A nanobody against a DUF465 domain-containing protein

The target was a DUF465 domain-containing protein from Rhizobiaceae, and the binder was a 122-residue nanobody, numbered sequentially rather than by an antibody scheme.

Target sequence: MSFVLETHQQNVANAVHQYHAEISEIEGHLRLRAMANDVSDRELELLRRLKNEKAEILYRYENLREAFRVLLGDHSVAAE

Starting design: QVQLQESGGGLVQAGGSLRLSCAASGTSGILIVMGWYRQAPGKERELVAGIISSGTTKYADSVKGRFTISRDNAKNTVYLQMNSLKPEDTAVYYCAVYEYPFTRSGDSKPYWGQGTQVTVSS

Here is the predicted structure of the unmutated complex.
Amino acid sequence: MSFVLETHQQNVANAVHQYHAEISEIEGHLRLRAMANDVSDRELELLRRLKNEKAEILYRYENLREAFRVLLGDHSVAAE
Amino acid sequence: QVQLQESGGGLVQAGGSLRLSCAASGTSGILIVMGWYRQAPGKERELVAGIISSGTTKYADSVKGRFTISRDNAKNTVYLQMNSLKPEDTAVYYCAVYEYPFTRSGDSKPYWGQGTQVTVSS
């Protein structure tokens, strides 16, 4: 029984969902500013950088989720 | 896949009010931005107002103080309250939404309504 590993598998899945929520919020701000054609170069640059940095972290968590899936199997529960 | 149903347009005298609604269905992601564009004959389409899922809004300068955008996240519906209407507001108004599809890119996908005519007579 891999109780510790299953707990970390769940934590990684939760992190994936949380990073998607954060990235979607930033994308909303980026889109809203672009729709209005009213964006300062500095502020827009910072928002894009923040989204890109979070996307890199999300990518690492997605790789961990896949590694856990391979190591522990899917246990007949679909992951999101 | 997202489908938009617009309503609330029509003919109104200057100084009058109208309320536009746009209901979205068929989403598999988050509708991160909902809003309204308009296009008058012979002009480029322009943003009227936009609102993100967390509530932040943006308005065109020409409508500030007269128009109010709001959204009902439970119904996936965006509203535009248009007060103190002017003949210059005459245009086809288009609902626009951006869906975050939970893909690796993090980029949103746009959807457009068919448009509703607003005509403001002097």

The structures and binding effects described here were computed, so they are plausible estimates and not measurements.

The starting design lay along a largely helical face of the target. Its CDR1 and CDR2 covered the stretch from the target's S24 to A36, while its framework residues Y37 and L47 met the target's M35. CDR3 extended from the target's M35 to H20 and also reached the target's K51 and Y59. Each variant was compared with the reference, the best design up to that point, which at first was the starting design. All substitutions were in the binder.

1. Y100G and F102L changed aromatic residues in CDR3. Y100 had hydrogen-bonded to the target's H20 and rested against H20, I23 and S24, and F102 had also leaned on H20. The pair was a predicted loser for binding. Neither new residue held a steady contact, and the binder's I32 left the target's G28. Removing both rings probably uncovered too much of this end of the helix.

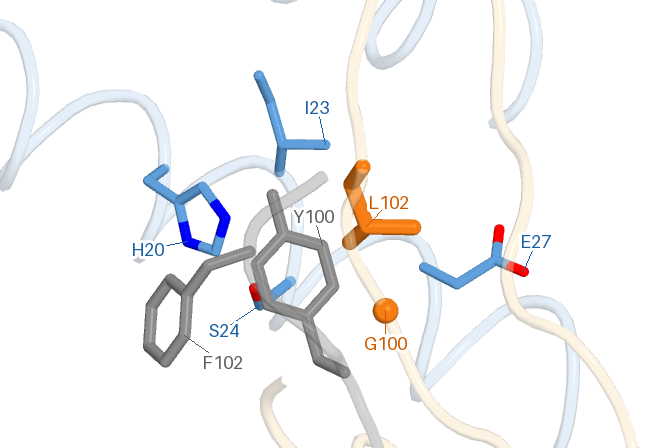
Y100G and F102L near the target's H20, I23, S24 and E27, with old side chains in gray, new ones in orange and target residues in blue. These views use one predicted model apiece and draw its polar contacts as dashes; only those that persist from model to model count as bonds in the text.

2. G50I and T56L were both in CDR2, where G50 had only grazed the target's L32 and T56 had lain against the target's H29. Under these substitutions, predicted affinity moved sharply downward. The variant could not be placed reliably on the target. A branched side chain may not fit where glycine sat beside L32, although the pair did not separate that effect from the change at 56.

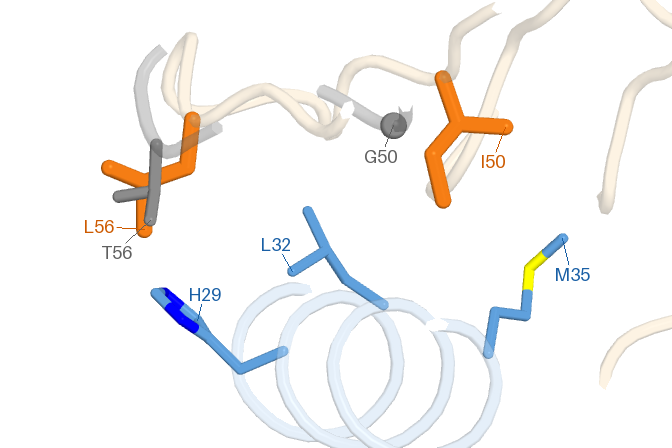
G50I and T56L with the target's H29, L32 and M35.

3. I52Y and R104Y put tyrosines into CDR2 and CDR3. I52 had covered the target's G28, H29 and L32, and R104 had rested on the target's Y59. In summary, the prediction was a major setback. No dependable binding arrangement emerged. Glycine lets a partner approach a helix closely, so a large ring over the target's G28 may have caused crowding, but either substitution could have been responsible.

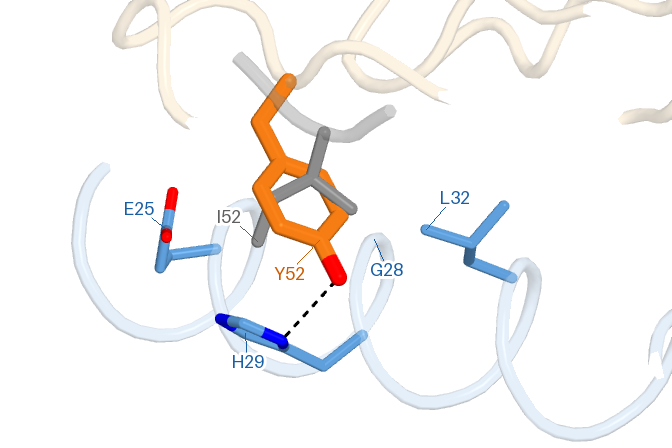
I52Y with the target's E25, G28, H29 and L32.

4. S53H altered a CDR2 residue with no steady target contact, and S108G removed a CDR3 side chain from the target's E27, which S108 had touched and hydrogen-bonded through both side chain and backbone. With both applied, predicted binding stayed about flat, and the reference was kept. H53 found no partner, while the G108 backbone bonded to the target's R31. The binder's F102 moved from the target's H20 to E27 and R31, and its R104 left the target's Y59. The loop apparently traded one set of contacts for a comparable one.

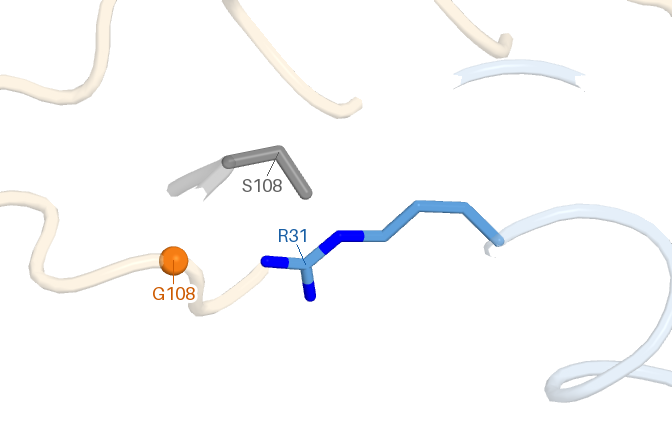
S108G near the target's R31, with the reference binder laid onto the variant's pose.

5. I32L in CDR1 accompanied Y100W. I32 had touched the target's S24, E27 and G28, and Y100 had covered the target's H20, I23 and S24. Once the binder took on both, its modelled engagement was severely impaired. L32 of the binder kept only E27 and G28, and W100 lay against S24 and E27 with no bond to H20. The binder's F102 and R104 also lost their partners, the target's H20 and Y59. The larger ring, which lacks tyrosine's hydroxyl, may have displaced the loop.

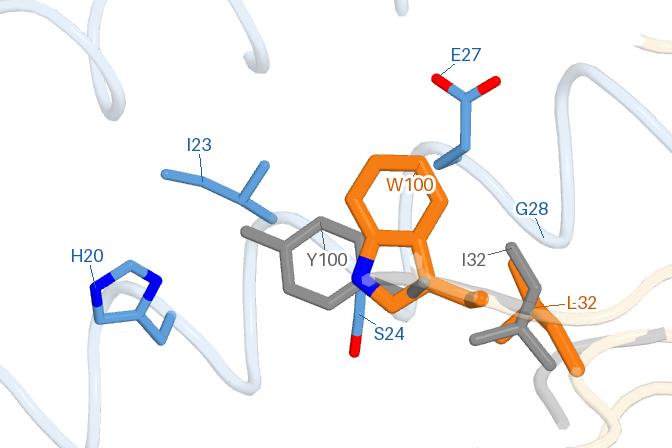
I32L and Y100W with the target's H20, I23, S24, E27 and G28.

6. V33I lengthened a CDR1 residue that had nestled among the target's G28, R31 and M35, and S105Y enlarged a CDR3 residue that had merely brushed the target's K51. Predicted binding deteriorated greatly, and the position of the binder became uncertain. One extra carbon can be too much in a snug site, though the added ring at 105 was also a possible cause.

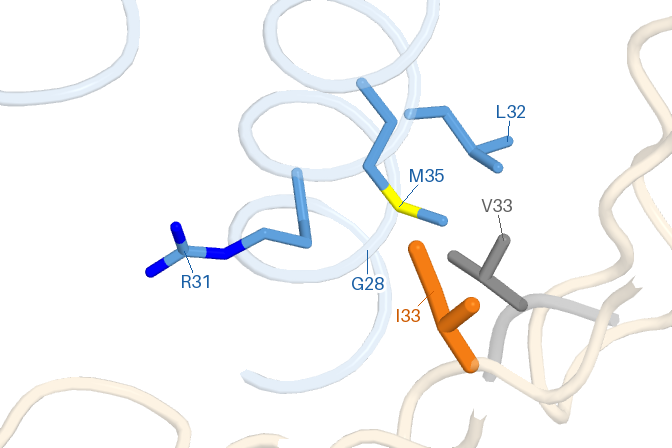
V33I with the target's G28, R31, L32 and M35.

7. V33I was next paired with G106Y. V33 had sat against the target's G28, R31 and M35, and the backbone of G106 in CDR3 had hydrogen-bonded to the target's K51. This pair was a heavy loser in the prediction and gave no trustworthy complex. A second large loss with V33I cast suspicion on it, but both variants also carried a bulky new tyrosine in CDR3.

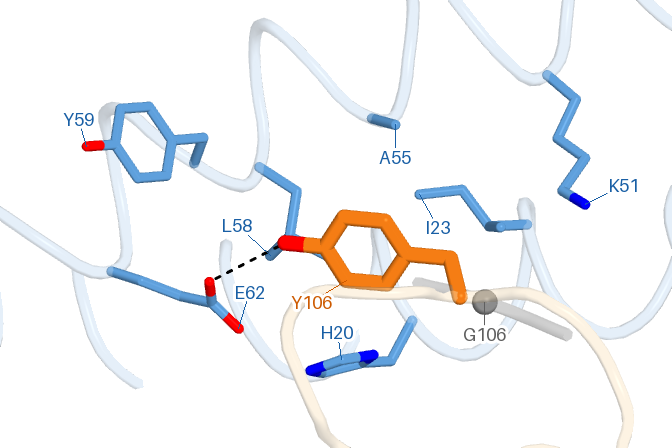
G106Y with nearby target residues, including I23, K51, A55, L58 and Y59.

8. Y100N and R104Y replaced the tyrosine that covered the target's H20, I23 and S24 and the arginine that met the target's Y59. Under this pair, computed affinity fell steeply, with no credible placement on the target. Asparagine can form hydrogen bonds but lacks the reach and broad surface of tyrosine, which may have mattered. R104Y had also appeared in variant 3 and remained a suspect.

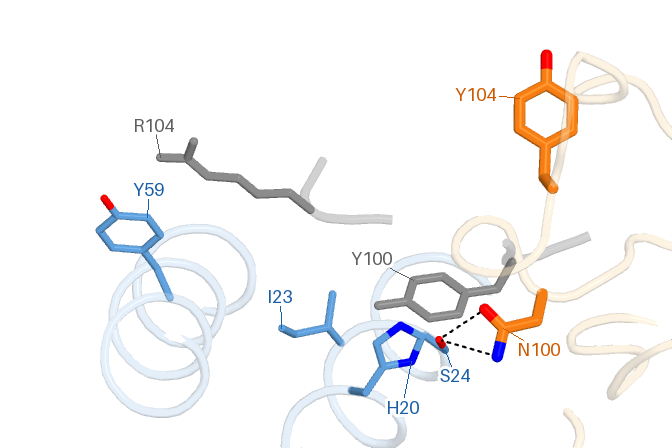
Y100N and R104Y with the target's H20, I23, S24 and Y59.

9. G106A and S108R changed the CDR3 residues that had hydrogen-bonded to the target's K51 and E27, respectively. The predicted result was a setback. A106 made no lasting contact. R108 formed a salt bridge with the target's E27 but also approached the positive K51, and the binder's D107 lost its salt bridge to that lysine. The new charge pair seemed to come at the cost of the loop's hold on K51.

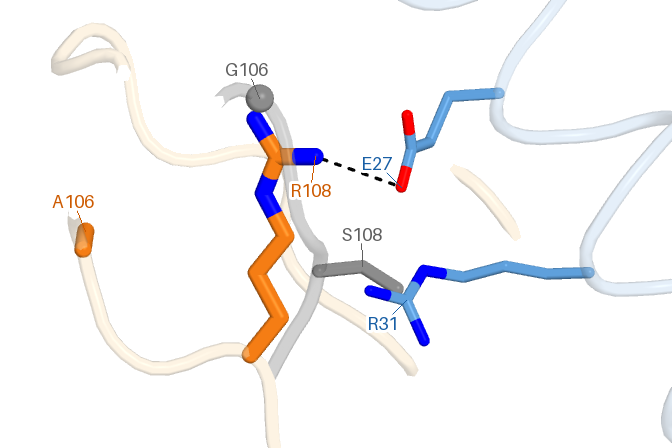
G106A and S108R near the target's E27 and R31, with the reference binder laid onto the variant's pose.

10. G50N and K58N introduced asparagines into CDR2. G50 had been at the edge of the target's L32. K58 had lain along the target's L32 and A36 and formed a salt bridge with D38, despite the nearby positive R33. With these applied, binding was predicted to go far down, and no arrangement was well supported. Asparagine has neither lysine's charge nor its long hydrocarbon stem, and at 50 it may have pressed a polar group against a nonpolar surface.

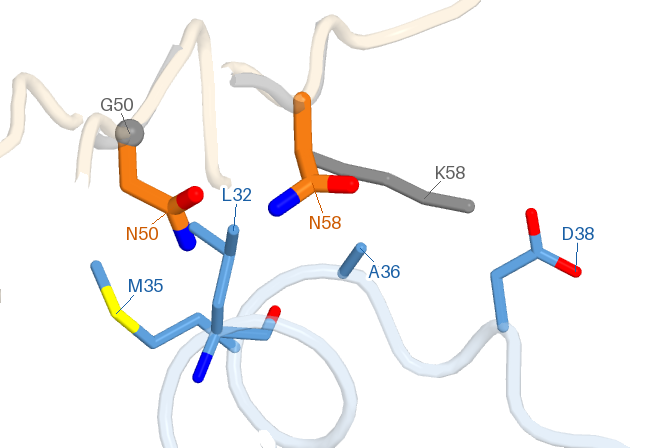
G50N and K58N near the target's L32, M35, A36 and D38, with the variant laid onto the reference's pose.

11. T57L changed a CDR2 residue in marginal contact with the target's L32, and Y98L replaced a CDR3 ring set against the target's R31 and M35. The binder's expected engagement was badly impaired, and its placement was unresolved. Aromatic faces suit both arginine and methionine, so losing the ring was a plausible cause, though it was not tested alone.

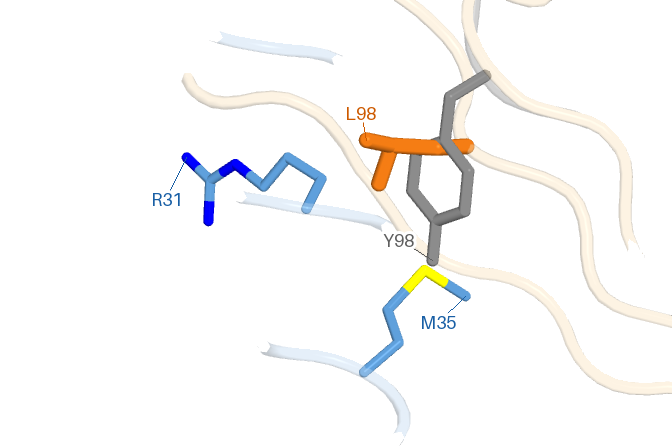
Y98L with the target's R31 and M35.

12. V33W was combined with K58N, changing the valine beside the target's G28, R31 and M35 and the lysine paired with the target's D38. Modelled binding deteriorated sharply, again without a reliable complex. Tryptophan was probably too large for the valine's site, and the salt bridge was no longer possible. Each position had now been altered in more than one large loss, always alongside another change.

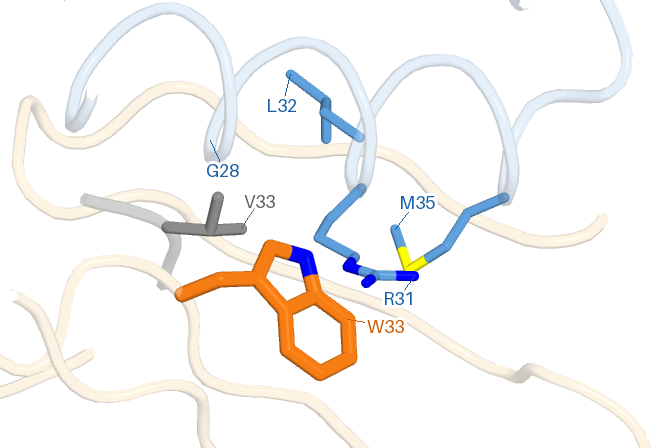
V33W with the target's G28, R31, L32 and M35.

13. Y100Q and R104L revisited the CDR3 residues that met the target's H20, I23 and S24 and the target's Y59. The prediction made this pair a loser for binding. Q100 only skimmed the target's S24 and E27, and L104 only skimmed H20. The binder's F102 exchanged its packing against H20 for a backbone hydrogen bond, while its D107 lost the salt bridge to the target's K51 and its S108 lost the backbone bond to E27. The whole loop appeared to sit less closely.

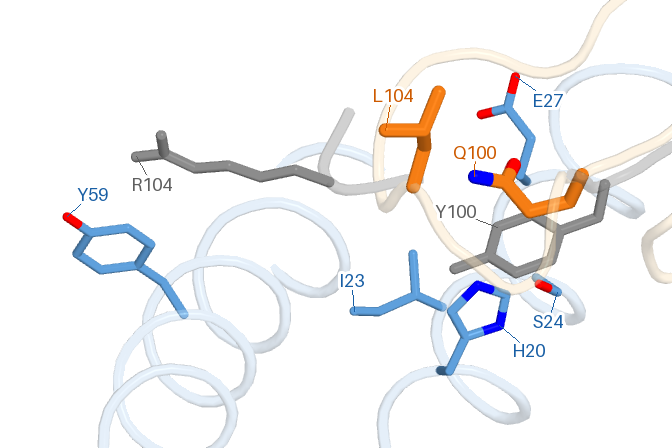
Y100Q and R104L with the target's H20, I23, S24, E27 and Y59.

14. I32V shortened the residue lying against the target's S24, E27 and G28, and G106T added a side chain where the backbone had bonded to the target's K51. Under these substitutions, predicted affinity moved upward, and the variant became the reference. V32 retained S24 and G28. T106 kept the backbone bond and gained contact with the target's I23, while the backbone of the binder's R104 bonded to the target's Y59. Threonine may have filled a small gap beside I23, although I32V could also have contributed.

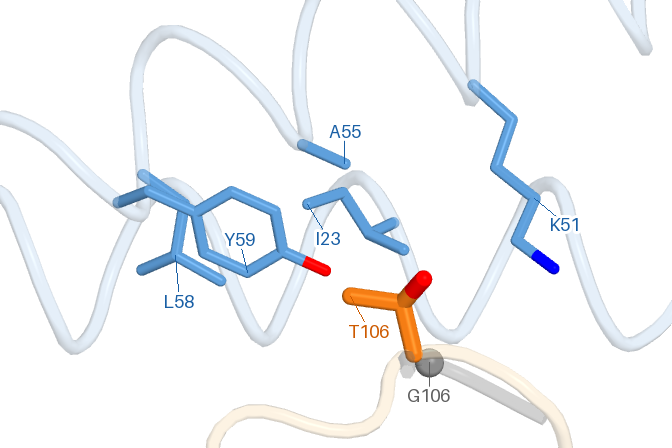
G106T with the target's I23, K51, A55, L58 and Y59.

15. F102L and T106G were made in the new reference, where F102 had rested on the target's H20 and T106 had engaged the target's I23 and K51. In sum, they were a predicted setback. L102 still touched H20 and bonded to it through the backbone, but G106 was left at the fringe of K51. The binder's Y100 lost the target's H20 and S24, while its I30 and V32 gained contact with S24 and E27, respectively. The result was consistent with a useful role for threonine, without isolating it.

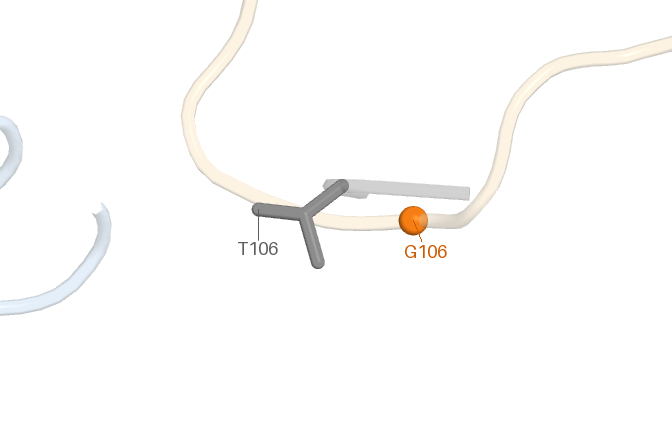
T106G, with the reference binder laid onto the variant's pose and no target residue drawn.

16. I30D changed a CDR1 residue that had only grazed the target's S24, and S53R changed a CDR2 residue with no steady partner. With both applied, computed binding went up, and this variant became the reference. D30 lay against S24 and hydrogen-bonded to it, whereas R53 made no lasting contact. The binder's V32 regained the target's E27, and its T106 now packed against K51 and bonded to it by the side chain. The backbone bonds of T106 and R104 were lost. A carboxylate suits a serine hydroxyl, making D30 the more visible explanation; the contacts revealed no role for R53.

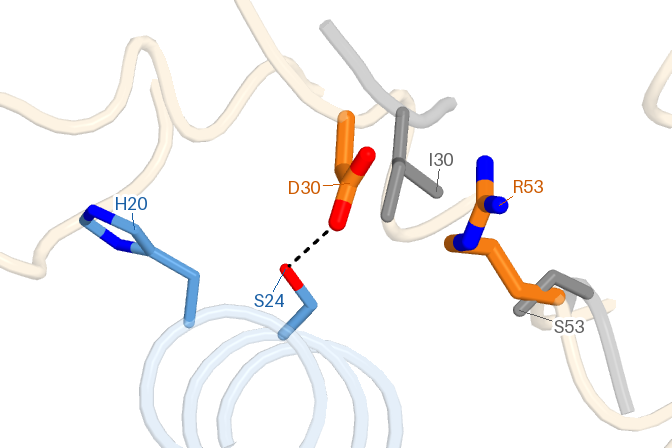
I30D and S53R with the target's H20 and S24.

17. I52T and T56L altered CDR2, where I52 had covered the target's G28, H29 and L32 and T56 had also met H29. With this pair, the binder's predicted engagement was impaired, and the reference stood. T52 kept G28 and L32, and L56 shifted to L32, so neither covered H29. The binder's Y100 moved from the target's H20 and S24 to E27. New contacts of its F102 with the target's I23, and a salt bridge from its R104 to the target's E56, evidently did not compensate. Because T56L allowed a defined complex here, G50I looked the likelier cause of the large loss in variant 2.

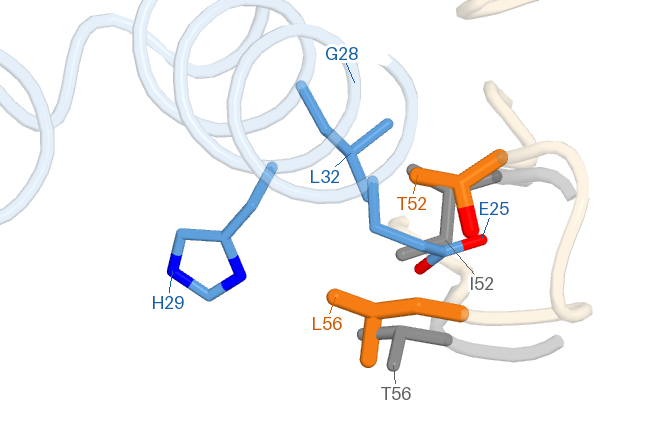
I52T and T56L with the target's E25, G28, H29 and L32.

The best design overall was variant 16, carrying I30D, I32V, S53R and G106T. It was predicted to bind far better than the starting design, with moderate confidence in the modelled interface.

Final design: QVQLQESGGGLVQAGGSLRLSCAASGTSGDLVVMGWYRQAPGKERELVAGIIRSGTTKYADSVKGRFTISRDNAKNTVYLQMNSLKPEDTAVYYCAVYEYPFTRSTDSKPYWGQGTQVTVSS

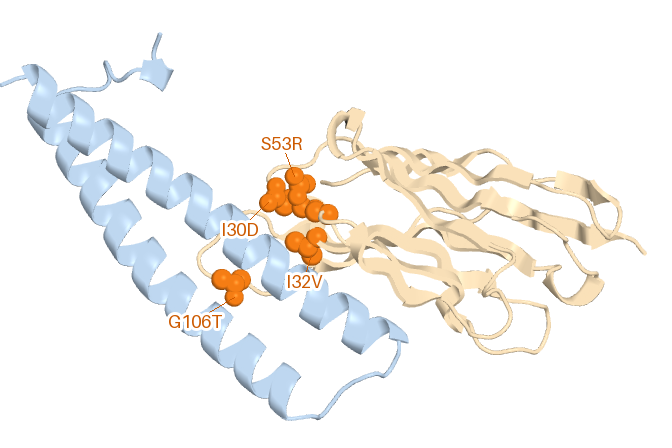
The final complex, with the target in pale blue, the binder in pale orange and side chains that differ from the start as orange spheres.

Since substitutions always came in pairs, the preferences at single positions remained inferences. Over the target's G28 to A36, the predictions favored a close, largely nonpolar fit: valine at binder position 33, isoleucine at 52 and no side chain at 50, with Y37, L47 and the ring of Y98 around the target's M35. They favored keeping T56 against the target's H29 and a long, positive residue at 58 to reach the target's D38.

Near the target's H20, I23 and S24, the predictions favored tyrosine at binder position 100, where every replacement accompanied a loss, supported by F102 and a compact V32. Polar partners completed the interface: the binder's D30 for the target's S24, S54 for E25, S108 for E27 and R31, and D107 for K51. The binder's R104 lay against the target's Y59, and a small, branched threonine at 106 served both the target's I23 and K51. The predictions argued against adding bulk at binder positions 33, 50 and 52, placing tyrosine at 104 to 106, removing the rings at 98 and 100, or bringing a positive charge close to the target's K51.